Antibody variants against a probable FK506-binding protein

The target was the probable FK506-binding protein of Corynebacterium glutamicum: MEKPQIELPVGPAPEDLVISDIIVGEGAEARPGGEVEVHYVGVDFETGEEFDSSWDRGQTSQFPLNGLIAGWQEGIPGMKVGGRRQLTIPPEAAYGPEGSGHPLSGRTLVFIIDLISA

The starting antibody Fv had a heavy chain (HC) and a light chain (LC), each numbered sequentially: VH: QVELVQSGAEVKKPGESLKISCKGSGYTFTTYLLGWVRQAPGKGLEWMGIILPGLGLTRYSPSFQGQVTISADKSISTAYLQWSSLKASDTAMYYCARHGLISRPATLEYWGQGTLVTVSS VL: DIALTQPASVSGSPGQSITISCTGTSSDIGDDLYISWYQQHPGKAPKLMIYEDSKRASGVSNRFSGSKSGNTASLTISGLQAEDEADYYCSSQKLFSADTVFGGGTKLTVL

Backbone model:
């Protein structure tokens, strides 16, 4: 698959995690607390500006789900390998409210995640 | 292969401005946080702040907020530390260091060689 | 919010084990704060030795080990060697935070 273009959701930032499947996969299912291999791209909800991309690094990223932000821990389980999912993540499930110690704290983030293996 | 190469040593007088640089190579500059660390002569390490280079977003230690400006030019993979008016107390070694991924900004694994800034009358 | 206290100096003889402590002064160094350790030789940049309390950085000898219990983190160096003489700094941060606090540093002398 190729790096997606993100189309931002219309309207105000959601108060809760929003999960939207773009492609439903047919492979192994990601399980809570499991290890996943992904491609991903992240943008700021308000501006649409990209802040991170595994595609730009030229390789997938492998993570234990328990080591990721809450929005990923909650939003990735149930994906199947070959799937593409959009997560719109409010600050409390991302890097926390304003002042929480990350440059992205206080921001709503949009990720498109491709599950490569689970 | 990850390298952070800093600009050369500086000798300045109080009141002068200064901008020092840190060029990253061997990695994707925009997907890692890059920080600055100060070490006054004979003293310990002090974290000054950090930049998310892709968006130019910064965060400062309270001790350095308003004292310096951190910036980046992602087109040349370079971060900057800048003073508008130097003080003698700014005499120190300044290191740039790469934090982890933006998603997991854990540790300072890669460090520049340091830039010695000397401010004296 | 967090201040980290280290002894100003420690010493040991070649072949001995030594431990450098890092203690929180205003809040618990609990499960949500991760400790790293850096080695700095004179005139050189710090080098990451231990991250996430106990994981060794790439290329770091297994003579170096880290641990954390309650409000105290520890760096232990076994089989002390002359080249271990350096300054050692602990640092803390939350996993998803960029905010970093350094301890005051400990000078290790190998006698």
């Amino acid at each position: 698959m190729e790096k997606p273009q993100i189309e931002l959701p219309v309207g105000p930032a959601p108060e809760d995690l929003v999960i939207s499947d773009i492609i439903v996969g047919e492979g192994a299912e990601a399980r809570p607390g499991g290890e996943v291999e992904v491609h991903y791209v992240g943008v700021d909800f308000e501006t649409g500006e990209e802040f991170d991309s595994s595609w730009d690094r030229g390789q997938t990223s492998q993570f234990p789900l328990n080591g990721l932000i809450a929005g990923w821990q909650e939003g990735i389980p149930g994906m199947k390998v070959g799937g593409r999912r959009q997560l719109t993540i409010p600050p409390e499930a991302a890097y926390g409210p304003e002042g929480s110690g990350h440059p992205l704290s206080g921001r709503t983030l949009v990720f498109i995640i491709d599950l490569i293996s689970a | 292969q990850v390298e952070l190469v800093q600009s050369g040593a500086e000798v300045k007088k109080p009141g002068e401005s200064l901008k020092i640089s840190c060029k990253g190579s061997g990695y994707t500059f925009t997907t890692y946080l890059l920080g600055w660390v100060r070490q006054a002569p004979g003293k310990g390490l002090e974290w000054m702040g950090i930049i998310l280079p892709g968006l130019g977003l910064t965060r400062y230690s309270p001790s350095f907020q308003g004292q310096v400006t951190i910036s980046a030019d992602k087109s040349i993979s370079t971060a900057y530390l800048q003073w508008s008016s130097l003080k003698a107390s700014d005499t120190a070694m300044y290191y740039c260091a790469r934090h982890g991924l933006i998603s997991r900004p854990a540790t300072l694994e890669y460090w520049g060689q340091g830039t010695l800034v000397t401010v004296s009358s | 919010d967090i201040a980290l206290t280290q002894p100003a100096s420690v010493s040991g003889s070649p072949g001995q084990s030594i431990t450098i402590s890092c203690t929180g002064t205003s809040s618990d160094i609990g499960d949500d704060l991760y400790i790293s350790w850096y080695q700095q030789h004179p005139g050189k940049a710090p080098k990451l030795m231990i991250y996430e309390d106990s994981k060794r950085a790439s290329g770091v000898s297994n003579r170096f080990s880290g641990s954390k219990s309650g409000n105290t983190a520890s760096l232990t160096i076994s089989g002390l060697q002359a080249e271990d003489e350096a300054d050692y700094y602990c640092s803390s941060q939350k996993l998803f935070s960029a905010d970093t606090v350094f301890g005051g540093g400990t000078k290790l002398t190998v006698l």

All structures were modeled, and the binding outcomes drawn from them were predictions rather than measurements.

HC G54A + LC F96H improved predicted binding over the starting Fv. HC G54 had made no consistent contact, whereas alanine reached target F51. The LC histidine lost the phenylalanine's contact with target G67, but stayed against L68, I69 and Y95 and added a hydrogen bond to the L68 backbone. Either mutation could have contributed, and both were carried forward as the reference for further comparison.

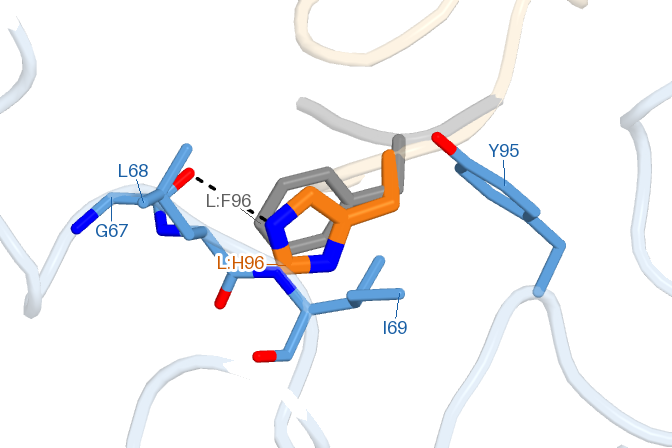
LC F96H beside target G67, L68, I69 and Y95, with the old side chain gray, the new one orange and target residues blue. Throughout, dashed lines are the polar contacts of just the one model drawn; the discussion ignores those that don't recur across predictions.

HC L57R left predicted binding about the same. Leucine had rested against target P103 and R107. Arginine formed a hydrogen bond to the P103 backbone but brought its positive charge close to that of R107, and the two effects may have canceled. The reference kept its leucine.

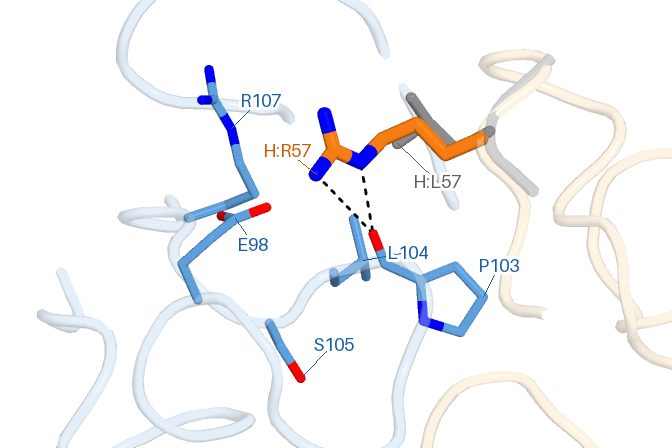
HC L57R with target E98, P103, L104, S105 and R107.

With HC R59T + HC I102F, computed binding went down. The shorter threonine still touched target G101 but no longer reached H102. Phenylalanine exchanged the isoleucine's contacts with target F51 and D52 for Y40, W72 and Y95, and its backbone lost a hydrogen bond to target H102. Loosening the hold on that histidine may have outweighed the new aromatic contacts, though neither mutation could be blamed alone. Both were dropped.

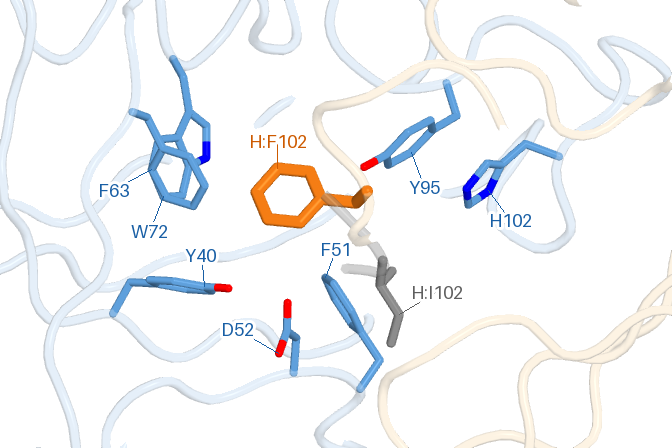
HC I102F with target Y40, F51, D52, W72, Y95 and H102.

HC Y32I + HC A54M was predicted to be severely damaging. HC Y32 had lain against target R57, while isoleucine found no lasting partner. Methionine touched target E50 as well as F51, but the antibody shifted on the target and HC T28 lost its hydrogen bond to the target D56 backbone. The missing aromatic ring, the extra bulk at HC 54, or both may have been responsible. The reference stood.

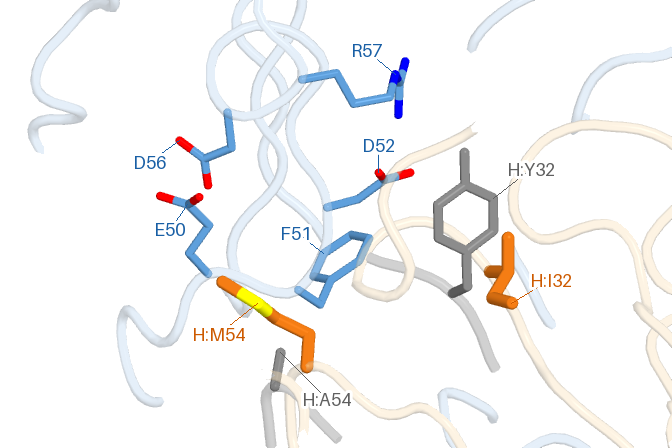
HC Y32I + HC A54M near target E50, F51, D52, D56 and R57.

HC I102W was predicted to be tolerated, with no clear gain. Tryptophan retained the isoleucine's contacts with target F51 and D52, extended to Y40, I69, W72, Y95 and F111, and hydrogen-bonded to Y40 and D52. Elsewhere, HC T28 and HC T31 lost their hydrogen bonds to target D56 and R57. The large ring seemed to fill an aromatic pocket at some cost to neighboring contacts, and it was not kept.

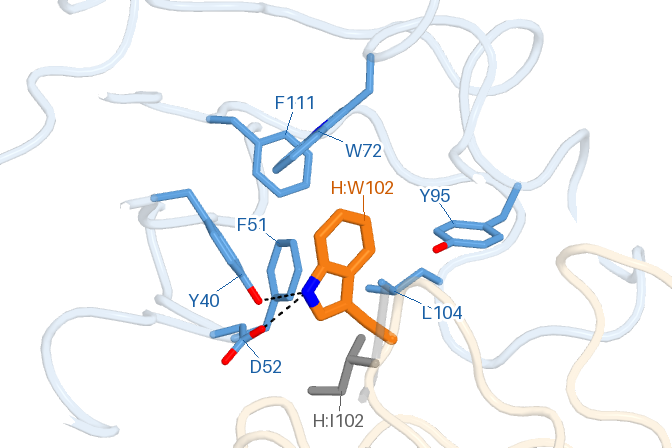
HC I102W among target Y40, F51, D52, W72, Y95 and F111.

LC L95D made little difference to computed binding. Leucine had only grazed target G67, and aspartate made no persistent contact, which suggested that this side chain contributed little. Some HC contacts rearranged without apparent net effect, and the variant was set aside.

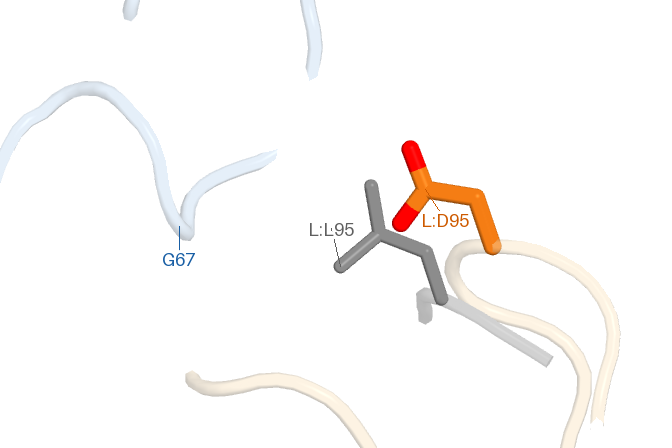
LC L95D near target G67.

HC L101E made the antibody more likely to bind, by the model. Leucine had offered only nonpolar contact to target R57 and F63. Glutamate remained against R57, formed a salt bridge with it and hydrogen-bonded to target S61. Pairing with these polar groups probably more than repaid the contacts that HC T28 lost with target D56 and R57. This variant became the reference.

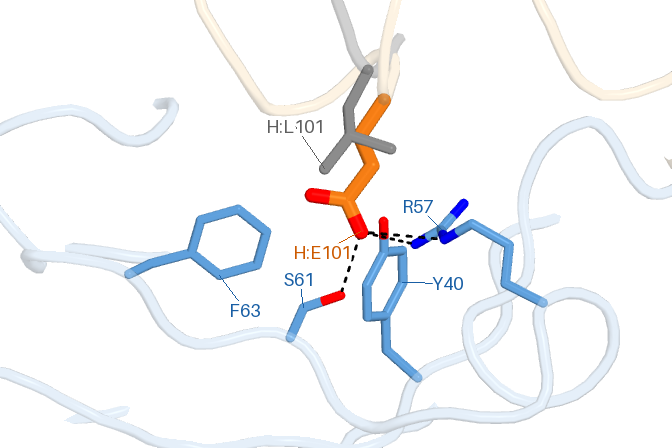
HC L101E with target Y40, R57, S61 and F63.

LC H96F, a return to the starting residue, reduced predicted binding. Phenylalanine covered target G67, L68, I69 and Y95, but its ring had no polar atom to replace the histidine's hydrogen bond to the L68 backbone. Made alone, this mutation showed that the model preferred histidine here in its own right, plausibly for that bond. Histidine stayed.

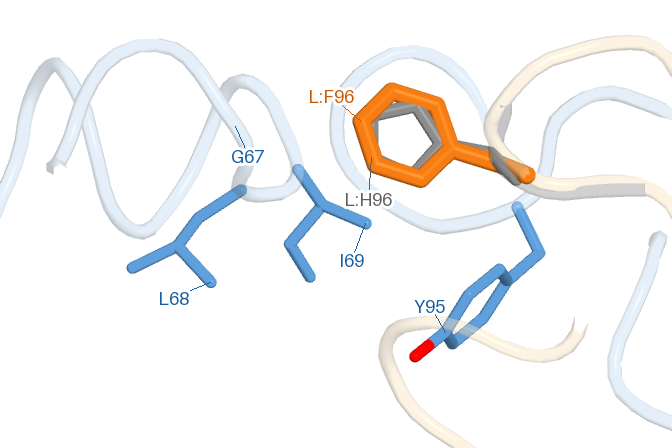
LC H96F with target G67, L68, I69 and Y95.

HC L57R, now in the presence of HC E101, raised computed binding slightly. Like leucine, arginine touched target P103 and R107, and its charge again lay close to R107. This time it also formed a salt bridge with target E98 and hydrogen-bonded to the backbone of S105 as well as P103. The added partners may have tipped the balance, although the contacts did not reveal why they appeared in this background. The mutation joined the reference.

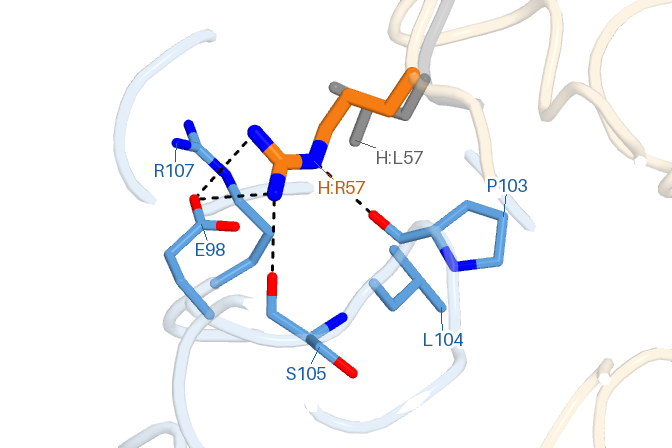
HC L57R beside target E98, P103, S105 and R107.

With HC I102K + LC L95Q, predicted binding fell sharply. Lysine gave up the isoleucine's nonpolar contact with target F51, instead bonding to its backbone and touching D52. Glutamine stayed by target G67, as leucine had, and added a hydrogen bond to its backbone. Since LC 95 had tolerated aspartate, a charge in the largely aromatic surroundings of HC 102 was the likelier cause, but it was not tested alone. Neither mutation was retained.

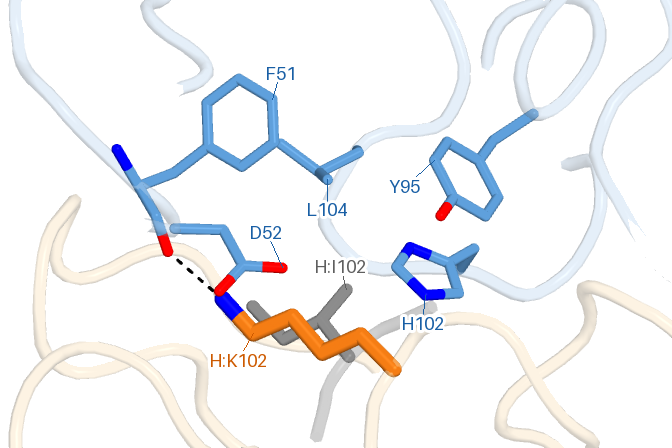
HC I102K with target F51, D52, Y95, H102 and L104.

After HC S103I, predicted binding was essentially unchanged. Serine had touched only target F63, while isoleucine also reached I69, W72 and F111 and bonded through its backbone to D52. However, LC H96 lost its hydrogen bond and contact with target L68, which may have offset the added nonpolar burial. The reference remained as it was.

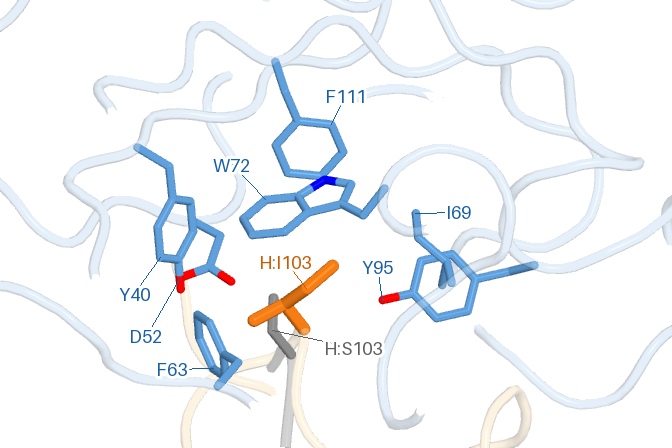
HC S103I among target D52, F63, I69, W72 and F111.

HC T28R + LC S97N was neutral by the model. Where threonine had only brushed target D56, arginine formed salt bridges with E50 and D56, though near the like charge of target K3. Asparagine touched target G101 but lacked the serine's hydrogen bond to its backbone, and the bond from LC H96 to target L68 also disappeared. Gains and losses apparently balanced, and the pair was not carried forward.

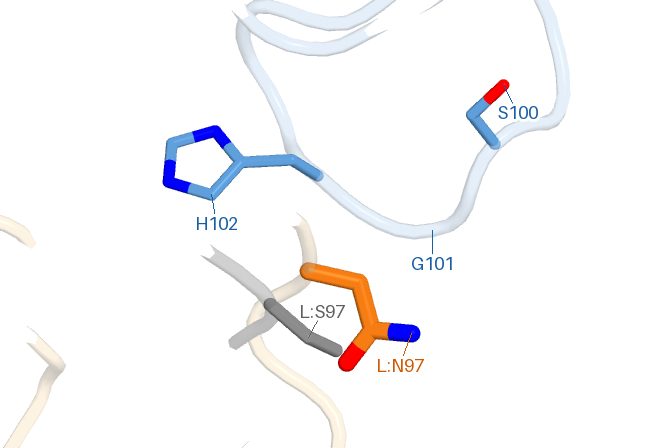
LC S97N beside target S100, G101 and H102.

HC E101P made the antibody far less likely to bind, by the model. Glutamate had formed a salt bridge with target R57, hydrogen-bonded to Y40 and S61, and touched F63. Proline merely rested against R57. The loss of these polar bonds probably explained much of the drop, and the rigid ring may also have strained the loop. Glutamate stayed in the reference.

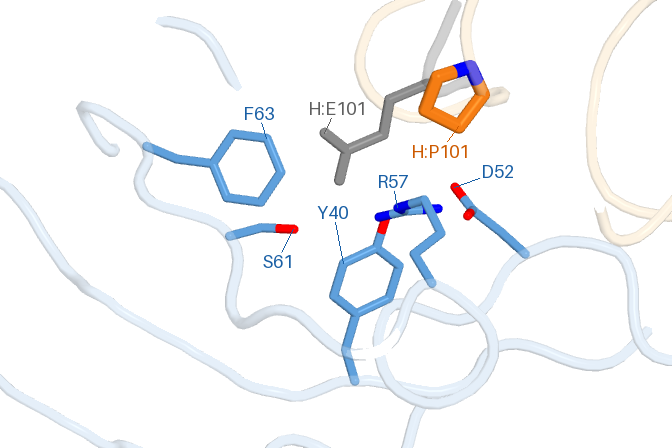
HC E101P with target Y40, D52, R57, S61 and F63.

HC S103L was predicted to be slightly advantageous. Leucine kept the serine's contact with target F63 and added Y40, W72 and F111, placing a nonpolar side chain among aromatic rings. HC E101 lost a hydrogen bond to target Y40 and its contact with F63, perhaps limiting the gain. Unlike isoleucine, leucine left the LC H96 hydrogen bond intact, so its shape may have suited the pocket better. It was kept.

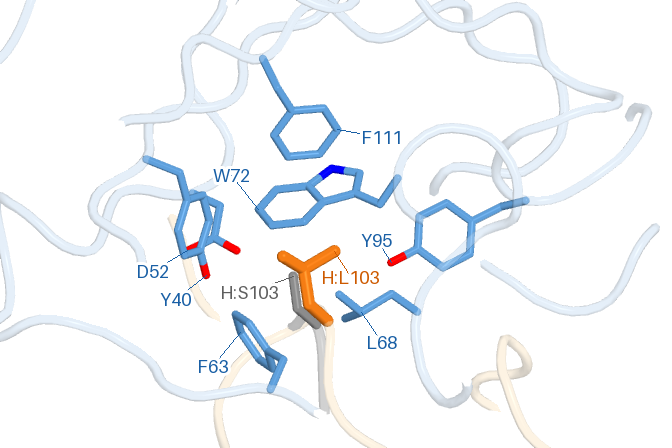
HC S103L among target Y40, F63, W72 and F111.

That variant was the best of the series, with predicted binding far above that of the starting Fv and a confidently modeled interface. It carried HC G54A + HC L57R + HC L101E + HC S103L + LC F96H: VH: QVELVQSGAEVKKPGESLKISCKGSGYTFTTYLLGWVRQAPGKGLEWMGIILPALGRTRYSPSFQGQVTISADKSISTAYLQWSSLKASDTAMYYCARHGEILRPATLEYWGQGTLVTVSS VL: DIALTQPASVSGSPGQSITISCTGTSSDIGDDLYISWYQQHPGKAPKLMIYEDSKRASGVSNRFSGSKSGNTASLTISGLQAEDEADYYCSSQKLHSADTVFGGGTKLTVL

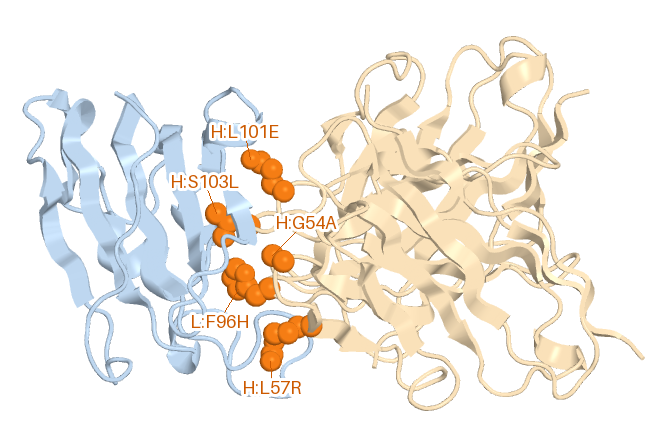
The whole final complex, with the target pale blue, the antibody pale orange and side chains that differ from the start shown as orange spheres.

The predictions favored nonpolar contact with the target's aromatic residues, surrounded by well-matched polar groups. The clearest individual preferences were glutamate at HC 101, facing target R57 and S61, and histidine at LC 96, bonding to the target L68 backbone. Smaller gains came from leucine at HC 103, among target Y40, F63, W72 and F111, and from arginine at HC 57 when it reached target E98. In the favored arrangement, HC L52, A54 and I102 covered target F51, HC Y32 lay against target R57, and HC R59 with LC S97 and A98 held the target loop around G101.

The predictions argued against proline at HC 101 and phenylalanine at LC 96. Less certainly, because the mutations came in pairs, they disfavored lysine at HC 102, shortening HC R59 alongside phenylalanine at HC 102, and losing the HC Y32 ring while enlarging HC A54. Extra bulk or new salt bridges often brought no predicted benefit when hydrogen bonds elsewhere were lost in exchange.